# Side-chain swaps in an antibody Fv against Cmr5

The target was Cmr5, a CRISPR type III-B/RAMP module-associated protein from Fervidobacterium.

Target sequence: MTELIKKAVECVSEIYRTSSKEDKDKYLSTVKGLCSMIIQNGLYGTILFLKVKEHDKLIDHLDALIEIQTGEKNFSQKVINGTAEQNSKYFKIQYAALEGVKWLRRYADIYLGGEEND

Starting Fv, numbered sequentially along each chain: VH: EVQLVESGGGLVQPGRSLRLSCTASGFTFSDYYMSWVRQAPGKGLEWVAEIQIKSDNYHTEYAESVKGRFTISRDDSKSIVYLQMNSLRTEDTALYYCTRVISEVSDKYLFEVHYMDVWGKGTTVTVSS VL: DIQMTQSPSSVSASVGDRVTITCRASQSVRYGLNWYQQKPGKAPKLLIYAIDTLESGVPSRFSGSGSGTDFTLTISSLQPEDFASYFCQQSFSRRSTFGGGTKVEME

Predicted starting complex, target first:
């Protein structure tokens, strides 16, 4: 639990420290809808959508959140390459993604929401 | 043994330029953020600038008082951080410290924190006519 | 920029006294509040980071507390080596700022 939360903070803090205001707003907006997107379209479809929309940082962050919980590395590559199977392992990975995104959203609101500071 | 050694200070006239160097040793320089902090004679500490690491695209930040005049940079192959100071003013007169900055997520607060755990001895810059 | 107001600017105290230094931020700095000690002629030294975490080697008589905008450094029983200047620093925002400092002097 603590390691998952720390990873989410690291991901959002990277955006906070290194991104333009436009990119911060785009990241925050996308993250706010990400849980619903996963529930509605599945993790597989969500990753493909993020790739088409060129949300590469967010894909990397999602991979990191999955890895810290499951040990599964580079899951997004398997989705993009069409080799991810929808079995009990996949559903564990999808559950891990949803847990990770809950924390990502909370910290994105803290760091990227609110008043315009540099 | 972690060390930061500043050099390049001196006496210069207003409007002129000076470049400070800070040589780091005893740690993996490329893994750490670096910053400059200055202290005017008899005064407190003033943060000047910070430079992040390669994975952050070497992002920089500056105090408002120096933005546009000072440039922080680093050479990871030489373990050196620089401060290029242009259009110097008398109020830039200070002892300039090089610092190592720790960036980590606090276990207790689950929040990213930044702090300066290693300081050099400083190099003196005097801007006077 | 976030303004850090540190008080008092100086305090006269005797060995054994409890010393309290305060630092107030113009807006929330969350947990990004650090304390540094500077002895005459020396570089600053980190004492406390993240409000209340003591740096390795710092005696337990030093403690930090506070939240958001109001922070306190406490020395529970002043020792001879504690006569120095103390500075708070916020490092939450992109542009870090220091408080004005507090000089702790022998009475």
């Amino acid at each position: 639990m603590t390691e998952l939360i720390k990873k989410a903070v690291e991901c959002v803090s990277e955006i906070y420290r290194t991104s333009s205001k436009e990119d911060k707003d785009k990241y925050l907006s996308t993250v706010k809808g990400l849980c619903s997107m996963i529930i509605q379209n599945g993790l597989y479809g969500t990753i493909l959508f993020l790739k088409v929309k060129e949300h590469d940082k967010l894909i990397d962050h999602l991979d990191a959140l999955i890895e810290i919980q499951t040990g599964e590395k580079n899951f997004s590559q398997k989705v993009i390459n069409g080799t991810a199977e929808q079995n009990s392992k996949y559903f564990k990975i999808q559950y891990a993604a949803l847990e990770g995104v809950k924390w990502l959203r909370r910290y994105a609101d803290i760091y990227l929401g609110g008043e315009e500071n540099d | 043994e972690v060390q930061l050694v500043e050099s390049g200070g001196g006496l210069v006239q207003p409007g002129r330029s000076l470049r400070l160097s800070c040589t780091a040793s005893g740690f993996t320089f490329s893994d750490y953020y670096m910053s400059w902090v200055r202290q005017a004679p008899g005064k407190g500490l003033e943060w000047v600038a910070e430079i992040q690491i390669k994975s952050d695209n070497y992002h920089t930040e500056y105090a408002e008082s120096v933005k546009g005049r000072f440039t922080i940079s680093r050479d990871d192959s030489k373990s050196i951080v620089y401060l290029q100071m242009n259009s110097l003013r008398t109020e830039d007169t200070a002892l300039y410290y090089c610092t190592r900055v720790i960036s980590e997520v606090s276990d207790k607060y689950l929040f990213e924190v930044h702090y300066m755990d290693v300081w050099g001895k400083g190099t003196t810059v005097t801007v006077s006519s | 920029d976030i303004q850090m107001t540190q008080s008092p600017s100086s305090v006269s105290a005797s060995v054994g006294d409890r010393v309290t230094i305060t630092c107030r931020a113009s807006q929330s700095v969350r947990y990004g509040l650090n304390w540094y000690q500077q002895k005459p002629g020396k570089a600053p030294k980190l004492l406390i980071y993240a409000i209340d975490t003591l740096e390795s080697g710092v005696p337990s008589r030093f403690s930090g507390s506070g939240s958001g905008t109001d922070f306190t450094l406490t020395i529970s029983s002043l020792q001879p080596e504690d006569f120095a200047s103390y500075f708070c620093q916020q490092s939450f925002s992109r542009r870090s700022t220091f408080g004005g400092g507090t000089k702790v002097e022998m009475e």

All binding outcomes were computed from the interfaces of predicted structures, and nothing was measured.

## Round 1: VH V105W

VH V105W enlarged a CDR-H3 valine that rested against target Lys6 and Val9. The variant was predicted to bind on par with the starting design, which remained the running best. Tryptophan also reached target Ile5, but losses elsewhere, including the salt bridge from VH Asp107 to target Lys6, may have offset the extra packing.

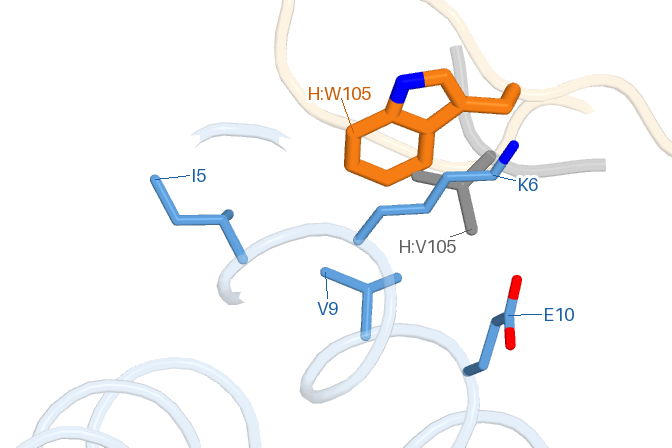
VH V105W near target Ile5, Lys6 and Val9, with the old side chain in gray, the new one in orange and target residues in blue. Only one of the repeated predictions is pictured each time, with dashes for its possible hydrogen bonds; the text follows the consensus of the predictions, so the two can differ.

## Round 2: VL R94V

VL R94V replaced a CDR-L3 arginine lying near another positive charge, target Lys24. Set against the running best, the variant showed far superior predicted binding and was carried forward. Valine nestled against target Tyr16 and Arg17. VL Ser91 and Phe92 gained backbone hydrogen bonds to that pair, and target Arg17 met VH His114 instead of VH Tyr33 and Gln52. Relieving the repulsion probably let the loop settle closer.

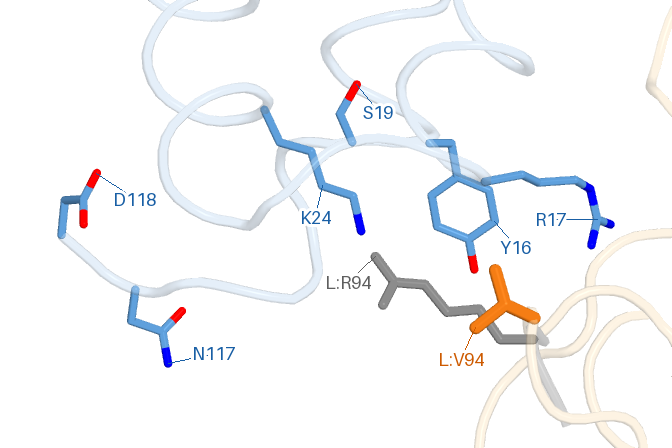
VL R94V with target Tyr16, Arg17, Ser19 and Lys24.

## Round 3: VH V105K and VL F92M

VH V105K changed the valine beside target Lys6 and Val9, while VL F92M changed a residue whose ring touched target Tyr111 and whose backbone bonded to target Tyr16. In modelled binding, the pair was a large step backward. The variant could not be placed reliably on the target. Charge repulsion and lost aromatic packing were both plausible causes, but could not be separated.

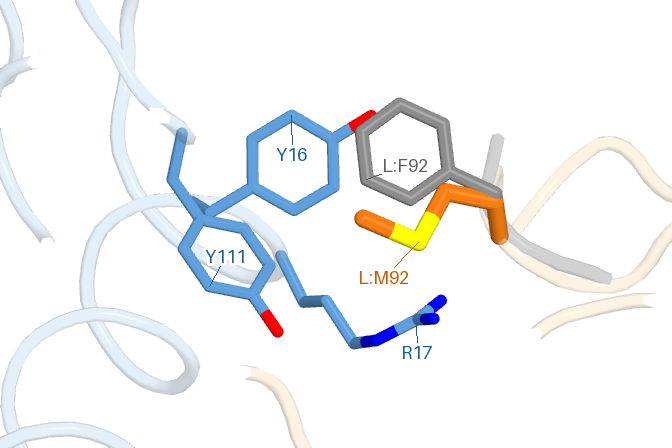
VL F92M, laid onto the earlier design's pose, with target Tyr16, Arg17 and Tyr111.

## Round 4: VH D107N and F111W

VH D107N neutralized the salt-bridge partner of target Lys6, and VH F111W enlarged a ring lying against target Tyr107, Ile110 and Tyr111. When both entered the running best, predicted binding declined sharply. No dependable binding geometry emerged, so the missing charge, the extra bulk or both could have been responsible.

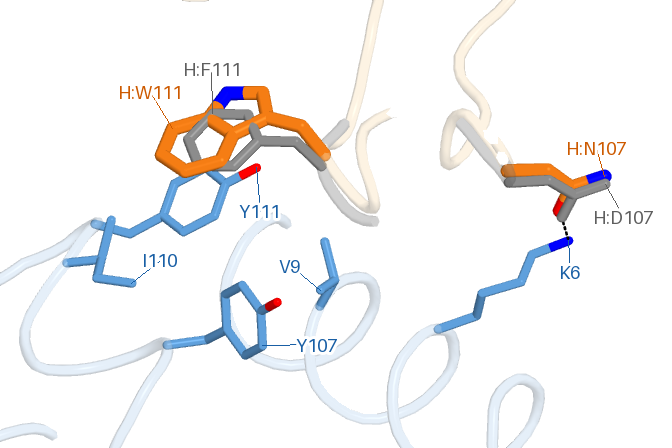
VH D107N and F111W with target Lys6, Tyr107, Ile110 and Tyr111.

## Round 5: VH L110V and VL S91D

VH L110V shortened a leucine that touched target Ile5 and Lys6 and made a backbone hydrogen bond to target Tyr107. VL S91D altered a serine whose backbone bonded to target Arg17. The variant lost much predicted affinity. VH Val110 gave up the leucine's contacts for target Met1, whereas VL Asp91 kept its bond. This suggested disturbed CDR-H3 packing, although neither swap was tested alone.

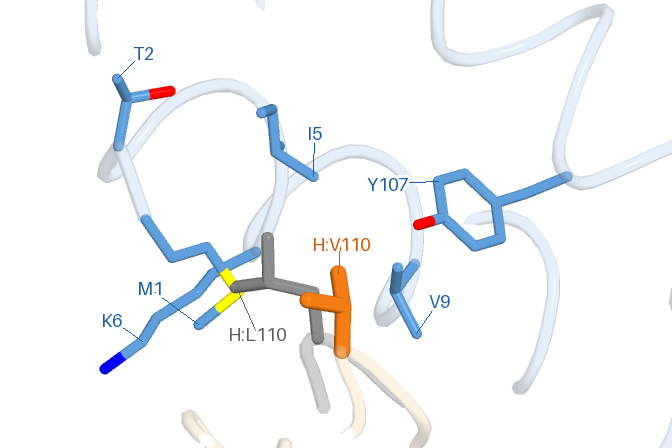
VH L110V with target Met1, Ile5, Lys6 and Tyr107.

## Round 6: VH H114Y

VH H114Y replaced a CDR-H3 histidine that lay against target Arg17. The prediction was a poorer binder than the running best. Tyrosine kept that contact, and VH Glu112 gained a hydrogen bond to target Ser13, so the contacts did not explain the decline.

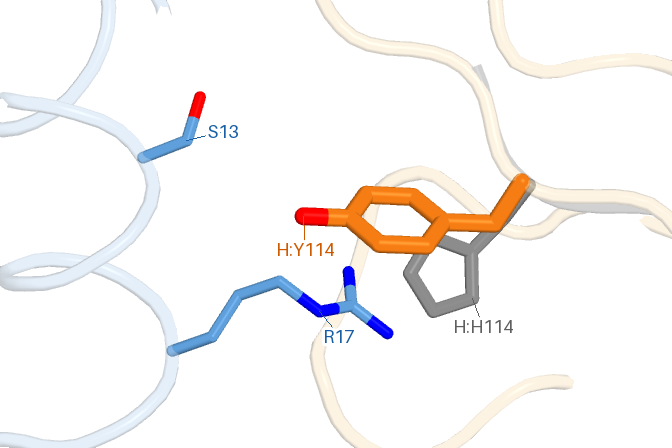
VH H114Y with target Ser13 and Arg17.

## Round 7: VL R30Y

VL R30Y changed a CDR-L1 arginine that only grazed target Ile110. Compared with the running best, the variant was indistinguishable in computed binding and was not kept. Tyrosine made fuller contact with that isoleucine, but packing here apparently added little.

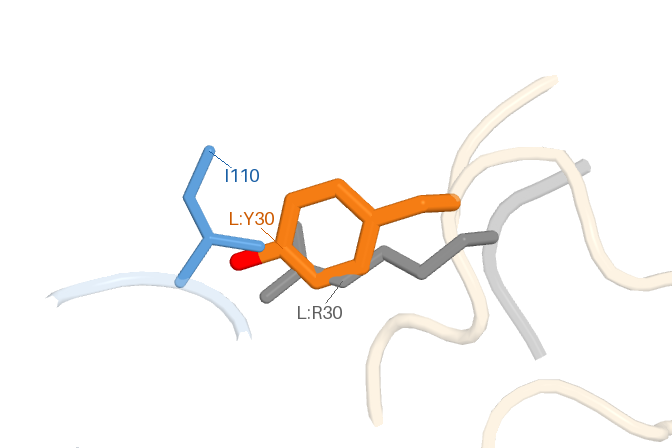
VL R30Y with target Ile110.

## Round 8: VH H114L

VH H114L put an aliphatic side chain in place of the histidine beside target Arg17. In terms of predicted binding, it was an improvement and joined the running best. Leucine maintained the contact, and VH Glu112 gained a hydrogen bond to target Ser13. That bond had also appeared with the poorer tyrosine variant, so a likelier explanation was that leucine fitted the arginine's hydrocarbon stem better than either ring.

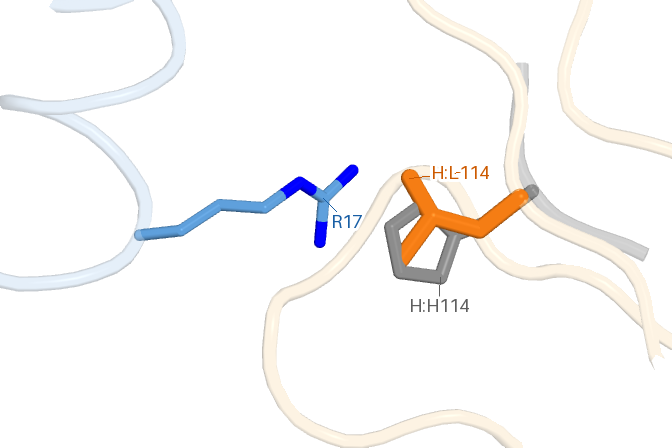
VH H114L with target Arg17.

## Round 9: VH E112L and VL S96Y

VH E112L removed a glutamate that formed a salt bridge with target Arg17 and a hydrogen bond to target Ser13. VL S96Y enlarged a serine with no consistent target contact. With both introduced, modelled binding improved, and the variant became the running best.

VH Leu112 still touched target Ser13 and retained a backbone bond to target Tyr111. VL Tyr96 and the VL Ser93 backbone gained hydrogen bonds to target Arg17, possibly compensating for the lost salt bridge. This round alone could not assign credit to either swap.

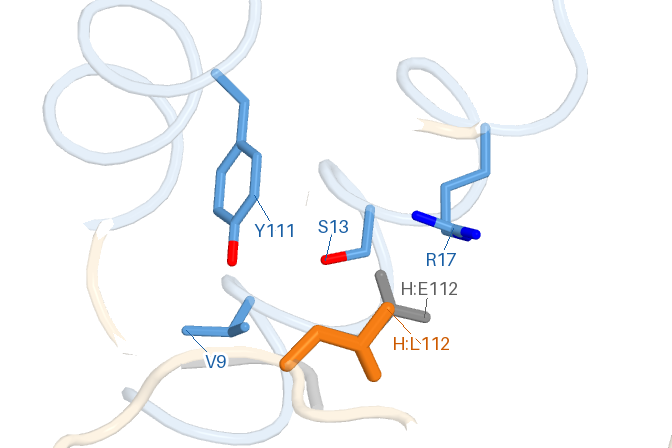
VH E112L with target Val9, Ser13, Arg17 and Tyr111.

## Round 10: VH Q52L

VH Q52L replaced a CDR-H2 glutamine that just brushed target Thr18. The variant kept its predicted affinity, and the running best stood. Leucine's contact was equally slight, which probably explained the tolerance. Elsewhere, target Arg17 gained a salt bridge with VH Glu50 but lost bonds to the VL Phe92 and Ser93 backbones.

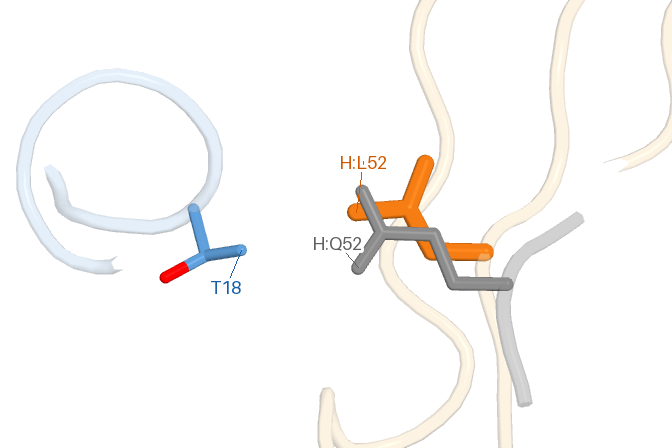
VH Q52L with target Thr18.

## Round 11: VL F92R

VL F92R replaced a phenylalanine whose ring lay against target Tyr16 and Tyr111 and whose backbone bonded to target Tyr16 and Arg17. The variant was predicted to be a far poorer binder than the running best. Of those contacts, only the backbone bond to target Tyr16 survived. The aromatic ring had probably helped hold CDR-L3 in place in a way that a flexible, charged side chain could not.

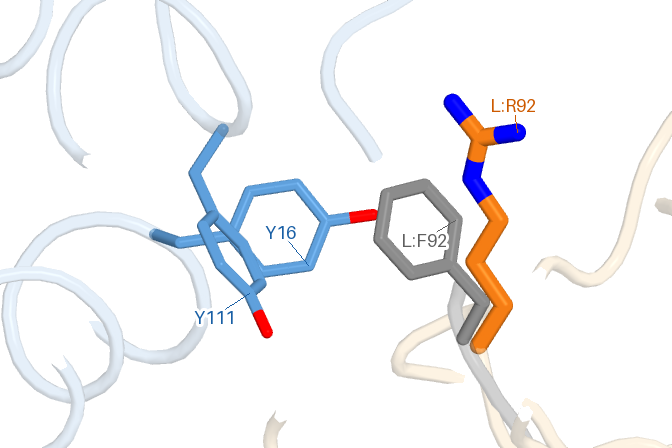
VL F92R with target Tyr16 and Tyr111.

## Round 12: VH Q52L and L112E

VH Q52L, at the fringe of target Thr18, was paired with VH L112E, which returned glutamate to the position where leucine touched target Ser13. Against the running best, predicted binding was indistinguishable, and neither swap was kept. VH Leu52 stayed peripheral, while VH Glu112 recovered its hydrogen bond to target Ser13 and salt bridge with target Arg17.

Since VH Q52L alone had been neutral, glutamate and leucine appeared interchangeable at VH position 112. By inference, VL S96Y had supplied the gain in round 9.

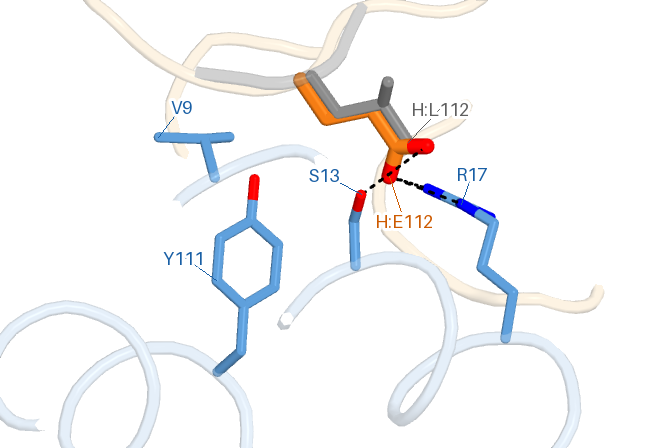
VH L112E with target Val9, Ser13, Arg17 and Tyr111.

## Round 13: VH D107K

VH D107K reversed the charge of the aspartate paired with target Lys6. For computed binding, this was a large step backward from the running best. The salt bridge disappeared and the two lysines scarcely met, consistent with repulsion replacing attraction. Some CDR-L3 contacts with target Tyr16 and Arg17 were also lost.

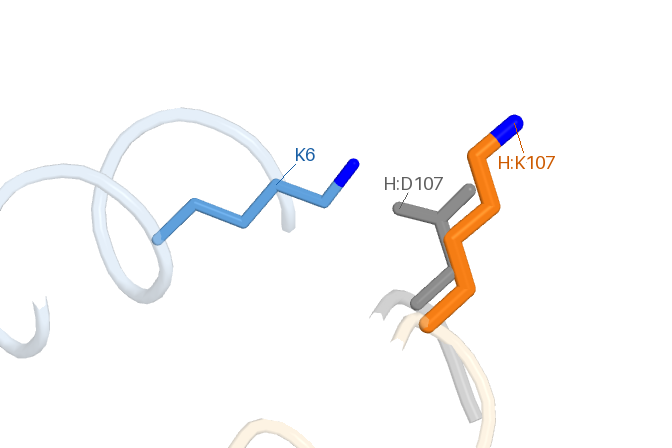
VH D107K with target Lys6.

## Round 14: VH H59N

VH H59N changed a CDR-H2 histidine that touched target Thr18 and hydrogen-bonded to the backbone of target Arg17. When it was introduced, predicted binding declined. Asparagine kept the packing but not the bond, perhaps because of its shorter reach. VL Phe92 also lost its backbone bond to target Arg17, and a new salt bridge from VH Glu50 to that arginine apparently did not compensate.

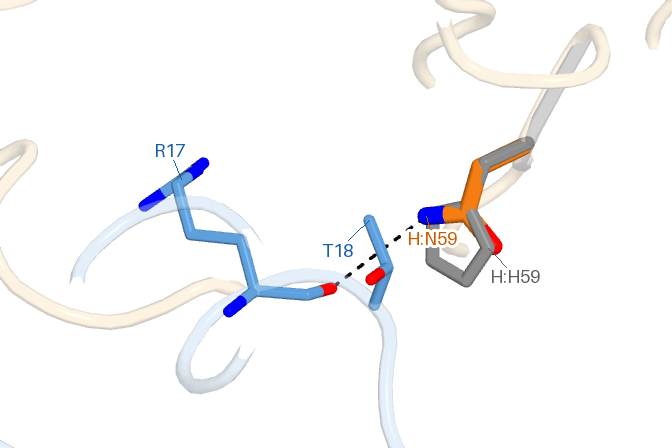
VH H59N with target Arg17 and Thr18.

## Overall best and target preferences

The overall best came from round 9 and carried VH E112L and H114L with VL R94V and S96Y. Its interface was modelled with confidence, and it was predicted to bind far better than the start.

Final Fv: VH: EVQLVESGGGLVQPGRSLRLSCTASGFTFSDYYMSWVRQAPGKGLEWVAEIQIKSDNYHTEYAESVKGRFTISRDDSKSIVYLQMNSLRTEDTALYYCTRVISEVSDKYLFLVLYMDVWGKGTTVTVSS VL: DIQMTQSPSSVSASVGDRVTITCRASQSVRYGLNWYQQKPGKAPKLLIYAIDTLESGVPSRFSGSGSGTDFTLTISSLQPEDFASYFCQQSFSVRYTFGGGTKVEME

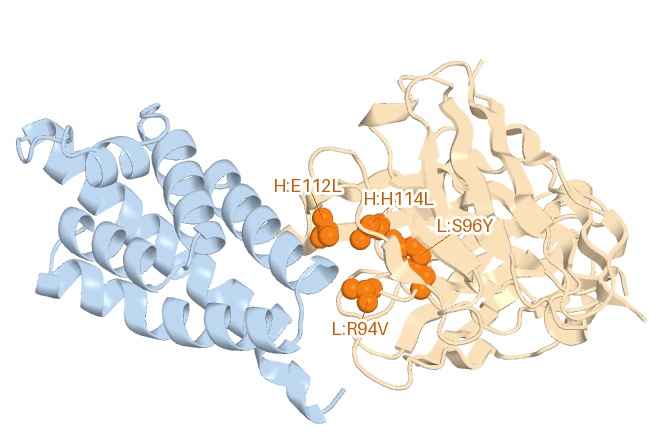
The final complex, with the target in pale blue, the binder in pale orange and side chains differing from the start as orange spheres.

Around target Tyr16 and Arg17, the predictions favored uncharged packing supported by hydrogen bonds. VL position 94 preferred a small hydrophobic residue to arginine, VL position 92 did best with its aromatic ring, and VH position 114 preferred leucine to histidine or tyrosine. VH His59, VL Tyr96 and the CDR-L3 backbone supplied the hydrogen bonds.

In CDR-H3, the predictions favored an acidic residue at VH position 107, opposite target Lys6. They also supported keeping hydrophobic VH Val105, Leu110 and Phe111 against the target's helices, though the losses at those positions came only from paired swaps. VH position 112 accepted glutamate or leucine, while VH V105W, VH Q52L and VL R30Y offered no advantage.

The clearest feature to avoid was positive charge facing this lysine- and arginine-bearing surface: basic residues at VL positions 92 and 94 and VH position 107 each gave far poorer predicted binding.